Scientist: Which surface of the target does this binder cover?

Colleague: A patch of helices and loops where exposed aromatic and other nonpolar side chains lie beside several arginines. The target is a calcineurin-like phosphoesterase domain-containing protein from unclassified Candidatus Omnitrophota, possibly just one domain of it. Every structure and binding outcome here is computed rather than measured.

Scientist: The target sequence is: MRYLIFSDIHSNWEAFEVFLDCLRKEKPDKIIFLGDAVGYGADPEKVVNALLELKPFLCAGNHDWAVAGKLSLEYFNPFARDAIEWTRKNISPAAFEFLYSLPLKYEEESFICVHASIFEPYSFHYITNREEAAFNFQFLEKKLCFIGHTHQPEVYVQGENKIFFLKEEEIDIDLRYRYIINVGSIGQPRDRDPRICFCIYDEEKRKISYKRLGYNIIKAQNKILKNKLPPFLAYRLGMGI

The starting minibinder, 68 residues long, is: MRRFPDSDEEIEELIEKLFRMMSENAPPEEREELRRMKRENRERLREYFRSEEALRGFDFDDILDELD

Structure prediction before any mutation:
């Protein structure tokens, strides 16, 4: 089974359009979206409509639930809050209902998918270091977990009483170990590489591969600026931060 | 090892370095807009760089050293 797993589109249509073109050529067996369809970017309606047509297996991100009124905005930074409030005013009732109905997690036989954390998925805690990964491994009932949220394509590996950190383009899965795999971000990479990021899990080959593709960043930036969203949200796209 | 700024001074230095990076990569006509944005959003930028998103997403030592 070949799984294509992606996350954190953040209303970036130009990035998602490139991803969809790549998806048509890859022809995976299953497509899994880890959340954050909206937030930050200027094309929430287009992104949601494309997800409704694509019908991936999916789970909710914190921005999705915040737009749908299921999370308080008080813990979001000021630029994220502005974008969430703008998004609420700029989506159809159908898009709102899609976001409202997103479940917290998706499970396969051999792996789990959540947006942020295995521990209390509704809290959307960050996993950004070995200590946080070690804590989350205690709640993992399967060999693999795929996450997003940090927008950084990073892998944590639980070996014999030791957590390893990997940042590689391809990873061979050894079933003696367990893995937390961050798939990165389609619409707002934060690893200093502005290209879209997603991963392919080939279960038969036991291999995870990251994909990076360029997109029309300037066009995405111009839409953010023209809609009077905070300019930082436009400029950060070009820097991959 | 430090992952986040310890003082208002470090936050101001980070803001200045990030805007320098953006300005150097921007067309001349956008540079005035960047200066206005920085000036008009200074408090919101300070709040951002104290946020969990920034603390979790930035290697502050890497960014603070990159422009020096």
């Amino acid at each position: 089974m070949r799984y294509l797993i992606f996350s954190d589109i953040h209303s970036n249509w130009e990035a998602f359009e490139v991803f969809l073109d790549c998806l048509r050529k890859e022809k995976p067996d299953k497509i899994i979206f880890l959340g954050d369809a909206v937030g930050y970017g200027a094309d929430p309606e287009k992104v949601v409509n494309a997800l409704l047509e694509l019908k991936p297996f999916l789970c909710a991100g914190n921005h999705d639930w915040a737009v749908a009124g299921k999370l308080s905005l008080e813990y979001f930074n000021p630029f994220a809050r502005d974008a969430i409030e703008w998004t609420r005013k700029n989506i159809s009732p159908a898009a709102f209902e899609f976001l409202y109905s997103l479940p917290l997690k998706y499970e396969e036989e051999s792996f789990i998918c959540v947006h942020a954390s295995i521990f209390e998925p509704y809290s959307f805690h960050y996993i950004t270091n070995r200590e946080e990964a070690a804590f989350n491994f205690q709640f993992l009932e399967k060999k693999l977990c795929f996450i997003g949220h940090t927008h950084q394509p990073e892998v944590y590996v639980q070996g014999e009483n030791k957590i390893f950190f990997l940042k590689e383009e391809e990873i061979d899965i050894d079933l003696r170990y367990r893995y937390i795999i961050n798939v990165g971000s389609i619409g707002q990479p934060r690893d200093r590489d502005p290209r879209i990021c997603f991963c392919i899990y080939d279960e038969e080959k036991r291999k995870i591969s990251y994909k990076r593709l360029g997109y029309n960043i300037i066009k995405a930036q111009n839409k953010i600026l023209k809609n009077k969203l905070p300019p930082f949200l436009a400029y950060r796209l070009g820097m991959g931060i | 090892m430090r992952r986040f700024p310890d003082s208002d001074e470090e936050i101001e230095e980070l803001i200045e370095k990030l805007f320098r990076m953006m300005s150097e990569n921007a067309p001349p006509e956008e540079r005035e807009e960047l200066r206005r944005m920085k000036r008009e959003n200074r408090e919101r930028l300070r709040e951002y760089f104290r946020s969990e998103e920034a603390l979790r997403g930035f290697d502050f030592d890497d960014i603070l050293d990159e422009l020096d």

The first round makes the binder mutations M22F+I63V. In helix 1, M22 rests against target Y235 and M239, while I63 in helix 4 grazes target R192. Is the change favourable?

Colleague: Yes, it is predicted to be favourable, and it becomes the reference, the design that later mutations build on. F22 keeps both contacts and adds target F232 and I241, while V63 has no steady partner. Binder N25 also meets target M239, and binder G57 loses its backbone hydrogen bond to target Q152. The ring may cover the nonpolar patch more fully, though neither mutation is tested alone.

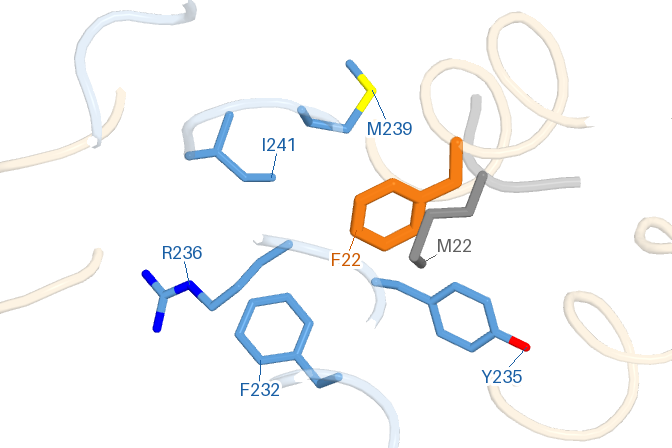
M22F beside target F232, Y235, R236, M239 and I241, with the old side chain gray, the new one orange and target residues blue. Only one of the repeated predictions is pictured each time, with dashes for its possible hydrogen bonds; the text goes by what most predictions agree on, which may be fewer bonds.

Scientist: Neighbouring M21 touches target M239. Is the M21L variant predicted to bind more strongly?

Colleague: No, it appears comparable, so the reference stands. L21 still touches M239, and binder E66 gains a salt bridge with target R192. Either nonpolar side chain seems adequate here.

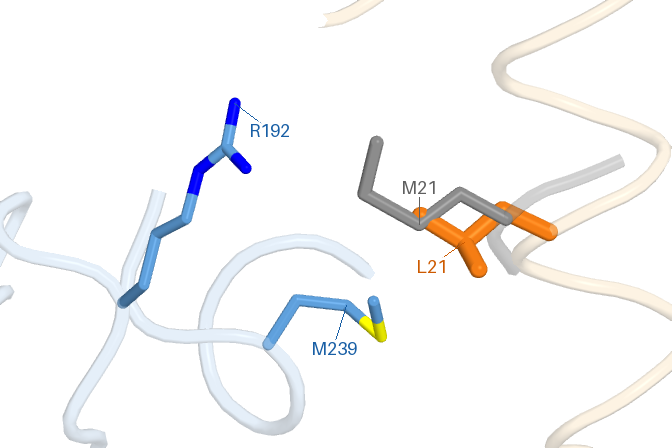
M21L with target R192 and M239.

Scientist: In helix 3, R56 lies against target Y126 and T128, hydrogen bonds to T128 and pairs with target E132. G57 just brushes target Q152. Does R56W+G57T do anything to binding?

Colleague: Yes, it strengthens predicted binding and becomes the reference. W56 gives up arginine's polar contacts but stays against Y126 and T128, and its backbone hydrogen bonds to Q152. T57 reaches target R190 and I241. Added packing plausibly outweighs the lost salt bridge, but the credit cannot be divided.

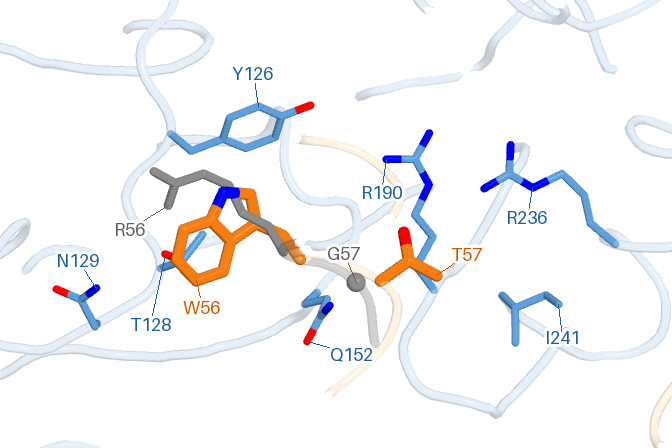
R56W+G57T with target Y126, T128, N129, Q152, R190, R236 and I241.

Scientist: L18 in helix 1 touches target F232. E53 in helix 3 hydrogen bonds to target Y40 and N77, lies along R190, and forms salt bridges with R190 and R236. Is L18A+E53D favourable?

Colleague: No, it is predicted to be strongly unfavourable. A18 has no steady contact, and D53 keeps the polar bonds but no longer packs along R190. Both side chains are shorter, so lost packing at either could be responsible.

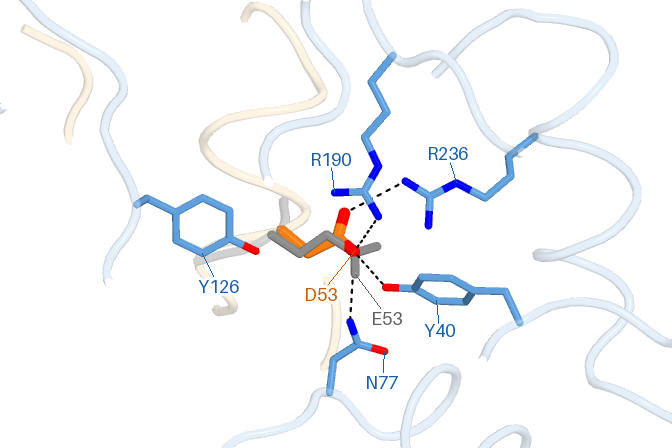
E53D with target Y40, N77, Y126, R190 and R236.

Scientist: L45 in helix 2 sits against target F79. Is the L45E variant predicted to bind more strongly?

Colleague: No, the predicted binding is far weaker. E45 still meets F79, but placing a charge against that ring is probably costly. Other contacts shift too: binder F22 trades target F232 and M239 for Q221 and L225, binder L34 leaves target Y235, and binder E33 pairs with target K228.

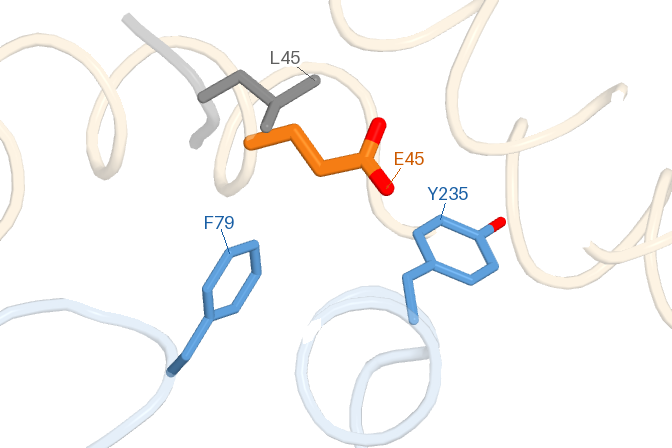
L45E with target F79 and Y235.

Scientist: F22 spans target F232, Y235, M239 and I241, and Y48 in helix 2 contacts target N77, F79 and F232. Does F22I+Y48F affect binding?

Colleague: Yes, it weakens modelled binding. I22 retains only Y235 and M239, while F48 keeps the tyrosine's packing partners. The cost could come from reduced coverage at 22 or the missing hydroxyl at 48.

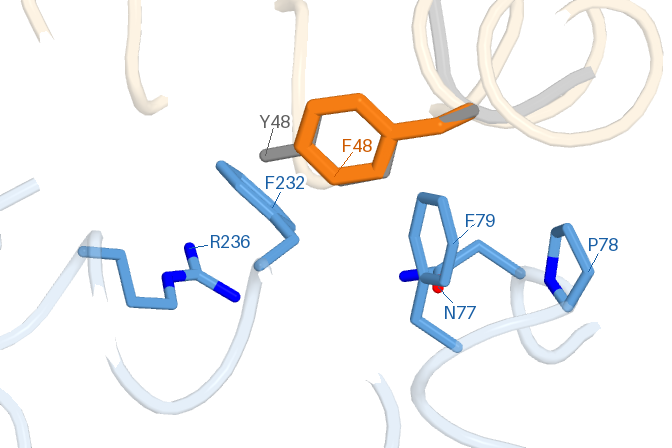
Y48F with target N77, P78, F79, F232 and R236.

Scientist: In helix 2, L34 and M37 both lean on target Y235, and M37 also touches target P231. Is L34K+M37E a favourable change?

Colleague: No, the prediction is highly unfavourable. The binder cannot be placed reliably, so its new contacts are unknown. Two charged side chains are presumably poor replacements for nonpolar ones against proline and tyrosine rings.

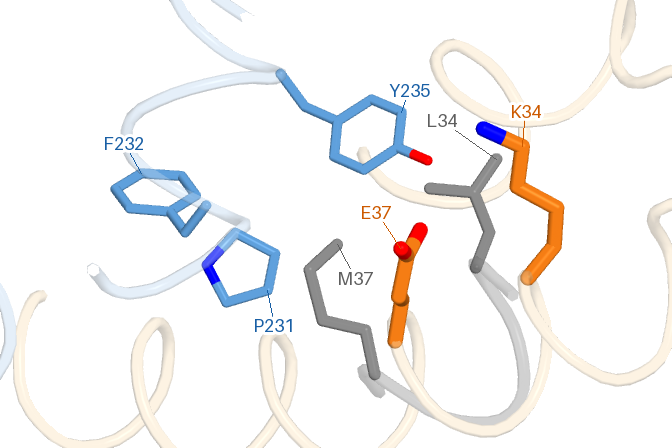
L34K+M37E laid onto the earlier design's pose, with target P231, F232 and Y235.

Scientist: R44 in helix 2 covers target P78 and F79, hydrogen bonds to the P78 backbone and pairs with target D82. F22 has its usual nonpolar patch. Is F22I+R44M expected to bind more strongly?

Colleague: No, expected binding is comparable, and the reference stays. I22 again touches only target Y235 and M239, while M44 keeps the packing without the polar bonds, which therefore look dispensable. This also points to Y48F as the earlier liability, unless M44 is offsetting a cost of I22.

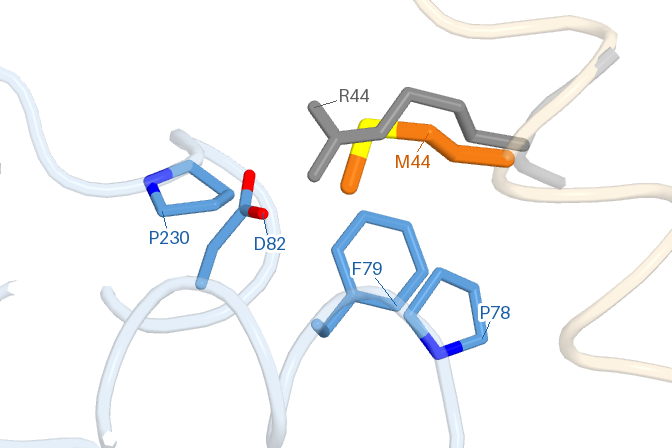
R44M with target P78, F79, D82 and P230.

Scientist: Does F22T alone, replacing the ring that contacts target F232, Y235, M239 and I241, do anything?

Colleague: Yes, it greatly weakens predicted binding. T22 holds only Y235, although binder L18 picks up M239. Threonine is probably too small and polar for this patch.

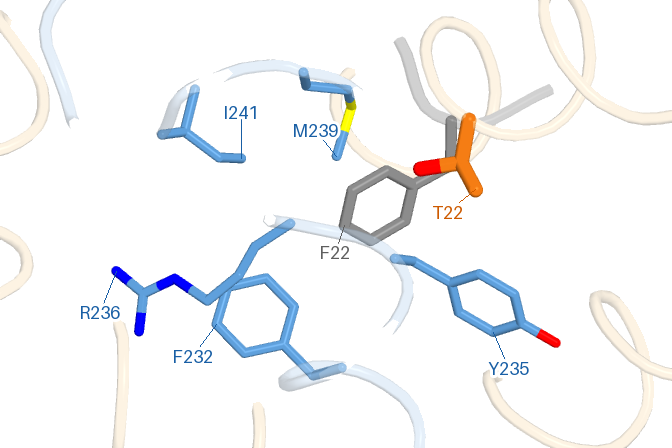
F22T with target F232, Y235, R236, M239 and I241.

Scientist: L34 rests on target Y235, and Y48 on target N77, F79 and F232. Is L34F+Y48L favourable?

Colleague: No, it is computed to be unfavourable, although both positions keep their partners. Binder M21, M37 and N41 gain contacts with target I241, F232 and F79, respectively. However, binder E53 loses its hydrogen bond to target Y40 and its packing against R190, and binder T57 leaves I241. Helix 3 may be less well seated as a result of either mutation.

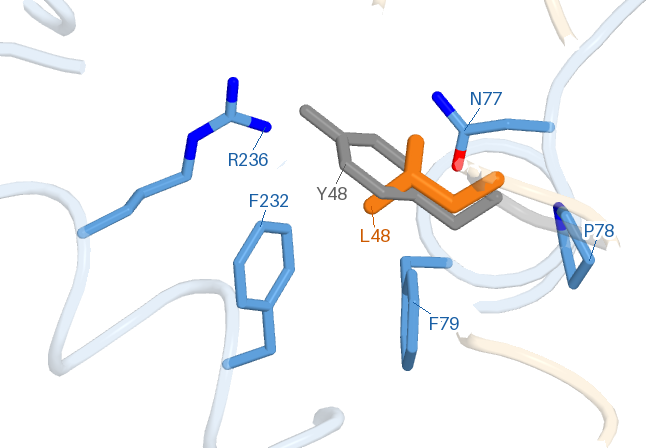
Y48L with target N77, P78, F79, F232 and R236.

Scientist: E47 in helix 2 touches target P78 and pairs with R81. W56 lies on target Y126 and T128, with its backbone bonded to Q152. Is E47L+W56F predicted to bind more strongly?

Colleague: No, it appears comparable and is not carried forward. L47 keeps P78 but loses the salt bridge, and F56 preserves the tryptophan's contacts. A smaller ring seems sufficient and the bridge optional, unless opposing effects cancel.

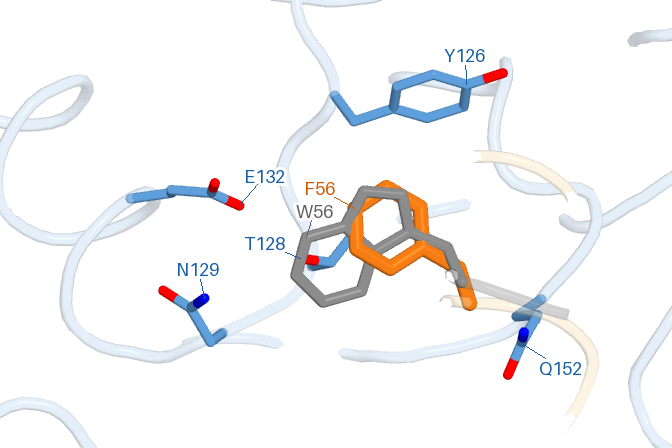
W56F with target Y126, T128, N129, E132 and Q152.

Scientist: F22 occupies the patch around target Y235, and R44 contacts target P78, F79 and D82. Does F22W+R44W change binding at all?

Colleague: Yes, modelled binding weakens sharply, with no trustworthy pose from which to read contacts. Tryptophan may be too bulky at one or both sites.

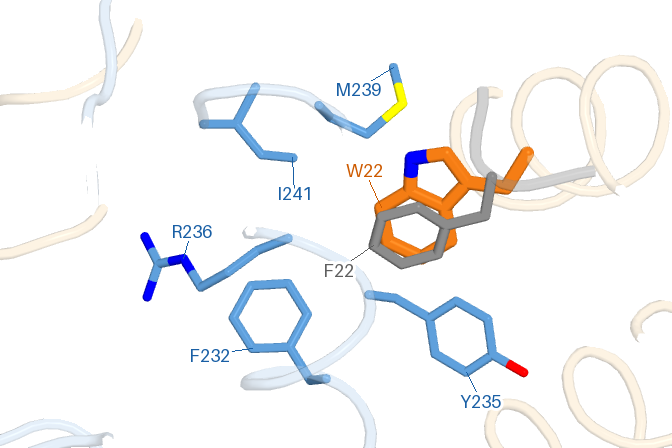
F22W laid onto the earlier design's pose, with target F232, Y235, R236, M239 and I241.

Scientist: E33 in helix 2 skims target Y235, while E53 bonds with target Y40, N77, R190 and R236. Is E33G+E53Y favourable?

Colleague: No, it is predicted to be very unfavourable. Neither new residue holds a steady contact, though binder M37 gains target F232. Losing the carboxylate's polar network is a likely cause, and glycine may also loosen helix 2.

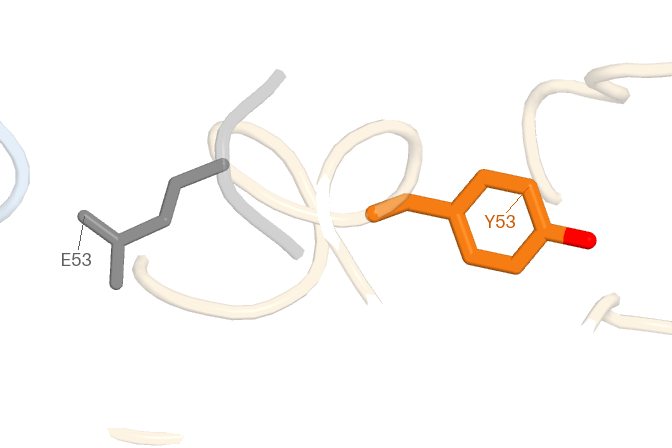
E53Y with the old binder laid onto the new pose and no target residue close enough to draw.

Scientist: L18 contacts target F232, and E52 in helix 3 contacts target Y126. Is L18Q+E52D expected to bind more strongly?

Colleague: No, it is expected to bind more weakly. Q18 leaves F232 and only grazes target M239 and I241. D52 keeps Y126, and binder M37 gains F232. As with alanine, losing leucine's nonpolar bulk at 18 may matter, but both rounds include a second mutation.

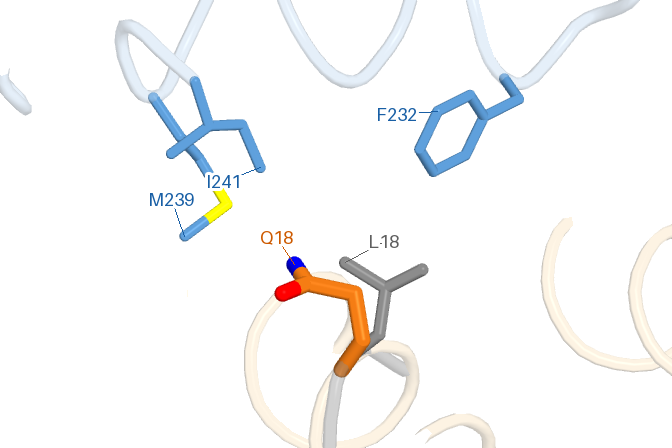
L18Q with target F232, M239 and I241.

Scientist: E30 in helix 2 hardly reaches target Y235. Does E30K do anything to binding?

Colleague: Not really, it is neutral in the prediction, so the reference is unchanged. K30 is just as marginal, while binder E33 gains a hydrogen bond to Y235. Position 30 is probably too peripheral for its charge to matter.

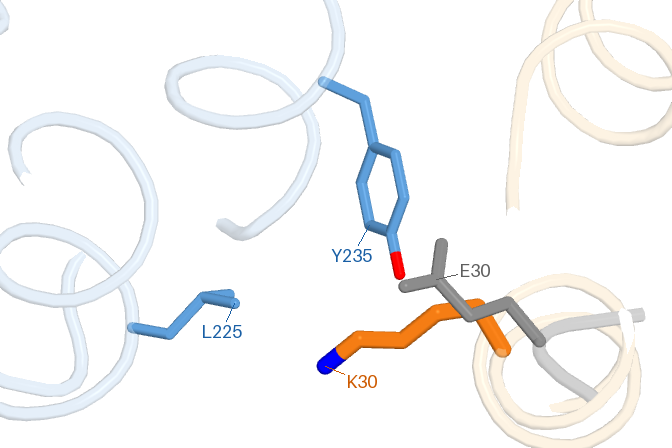
E30K with target L225 and Y235.

Scientist: Y48 lies against target N77, F79 and F232, and E53 bonds with target Y40, N77, R190 and R236. Is Y48W+E53Q favourable?

Colleague: No, it is computed to be strongly unfavourable, and the binder's placement is uncertain. Glutamine lacks the charge to form salt bridges with the arginines, and tryptophan may crowd its site. Either could account for the result.

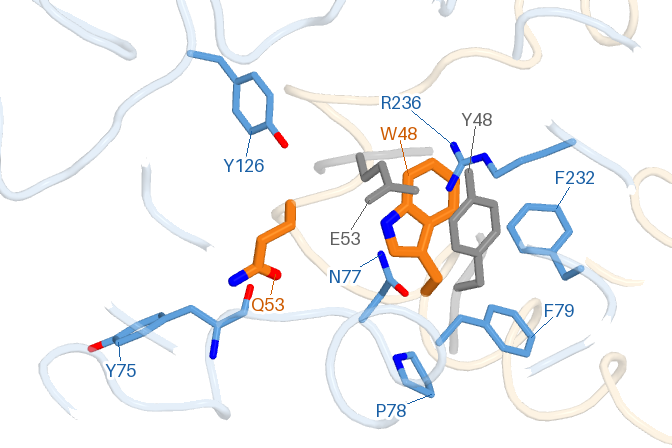
Y48W+E53Q laid onto the earlier design's pose, with target Y75, N77, P78, F79, Y126, F232 and R236.

Scientist: L45 still rests on target F79. Is the L45F variant predicted to bind more strongly?

Colleague: Yes, predicted binding is stronger, and it becomes the reference. F45 touches both target F79 and F232. Binder M37 also gains F232, while binder L18 loses it. The larger nonpolar ring probably fills the space between the two target rings better than leucine does.

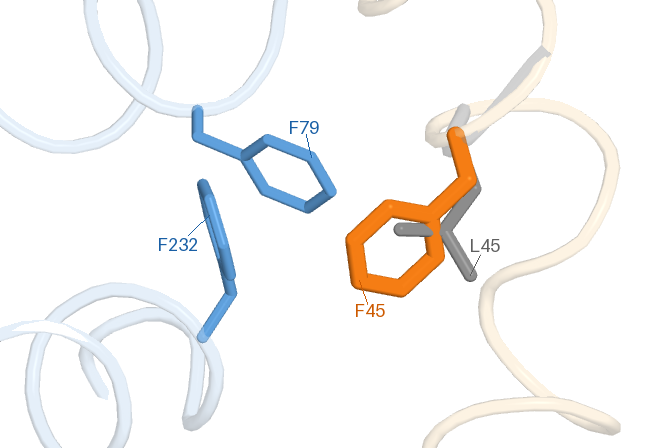
L45F with target F79 and F232.

Scientist: Which design comes out best overall?

Colleague: The one carrying M22F+L45F+R56W+G57T+I63V. It is predicted to bind far better than the start, with a confidently modelled interface.

Its sequence is: MRRFPDSDEEIEELIEKLFRMFSENAPPEEREELRRMKRENRERFREYFRSEEALWTFDFDDVLDELD

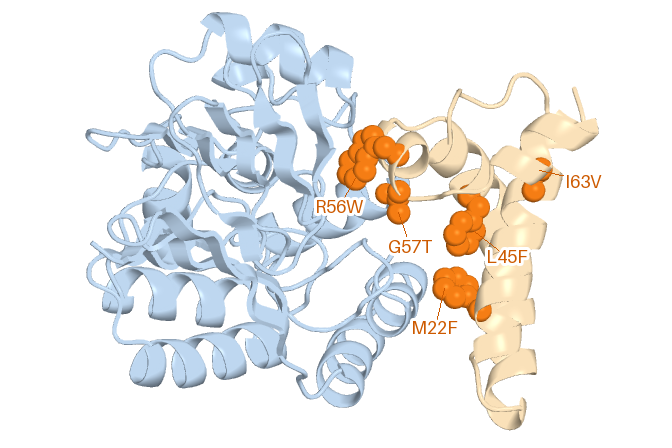
The whole final complex, with the target pale blue, the binder pale orange and side chains that differ from the start as orange spheres.

Scientist: So what does this target want from a binder?

Colleague: The predictions favour broad nonpolar coverage of target F79, F232, Y235, M239 and I241. Phenylalanine at binder 45 is the clearest individual gain. Position 22 suits a sizeable hydrophobic side chain, with phenylalanine reaching the most partners. Paired mutations suggest keeping binder L18, L34, M37 and Y48 around them.

In helix 3, they favour glutamate at 53, facing target Y40, N77, R190 and R236, and an aromatic residue at 56 against target Y126, together with threonine at 57. Binder positions 21, 30, 44 and 47 appear to allow some variation.

They argue against a negative charge at 45 and a small polar residue at 22. With less certainty about the individual culprit, they also disfavour charges at 34 and 37, shortening or neutralising E53, and tryptophan at 22, 44 or 48.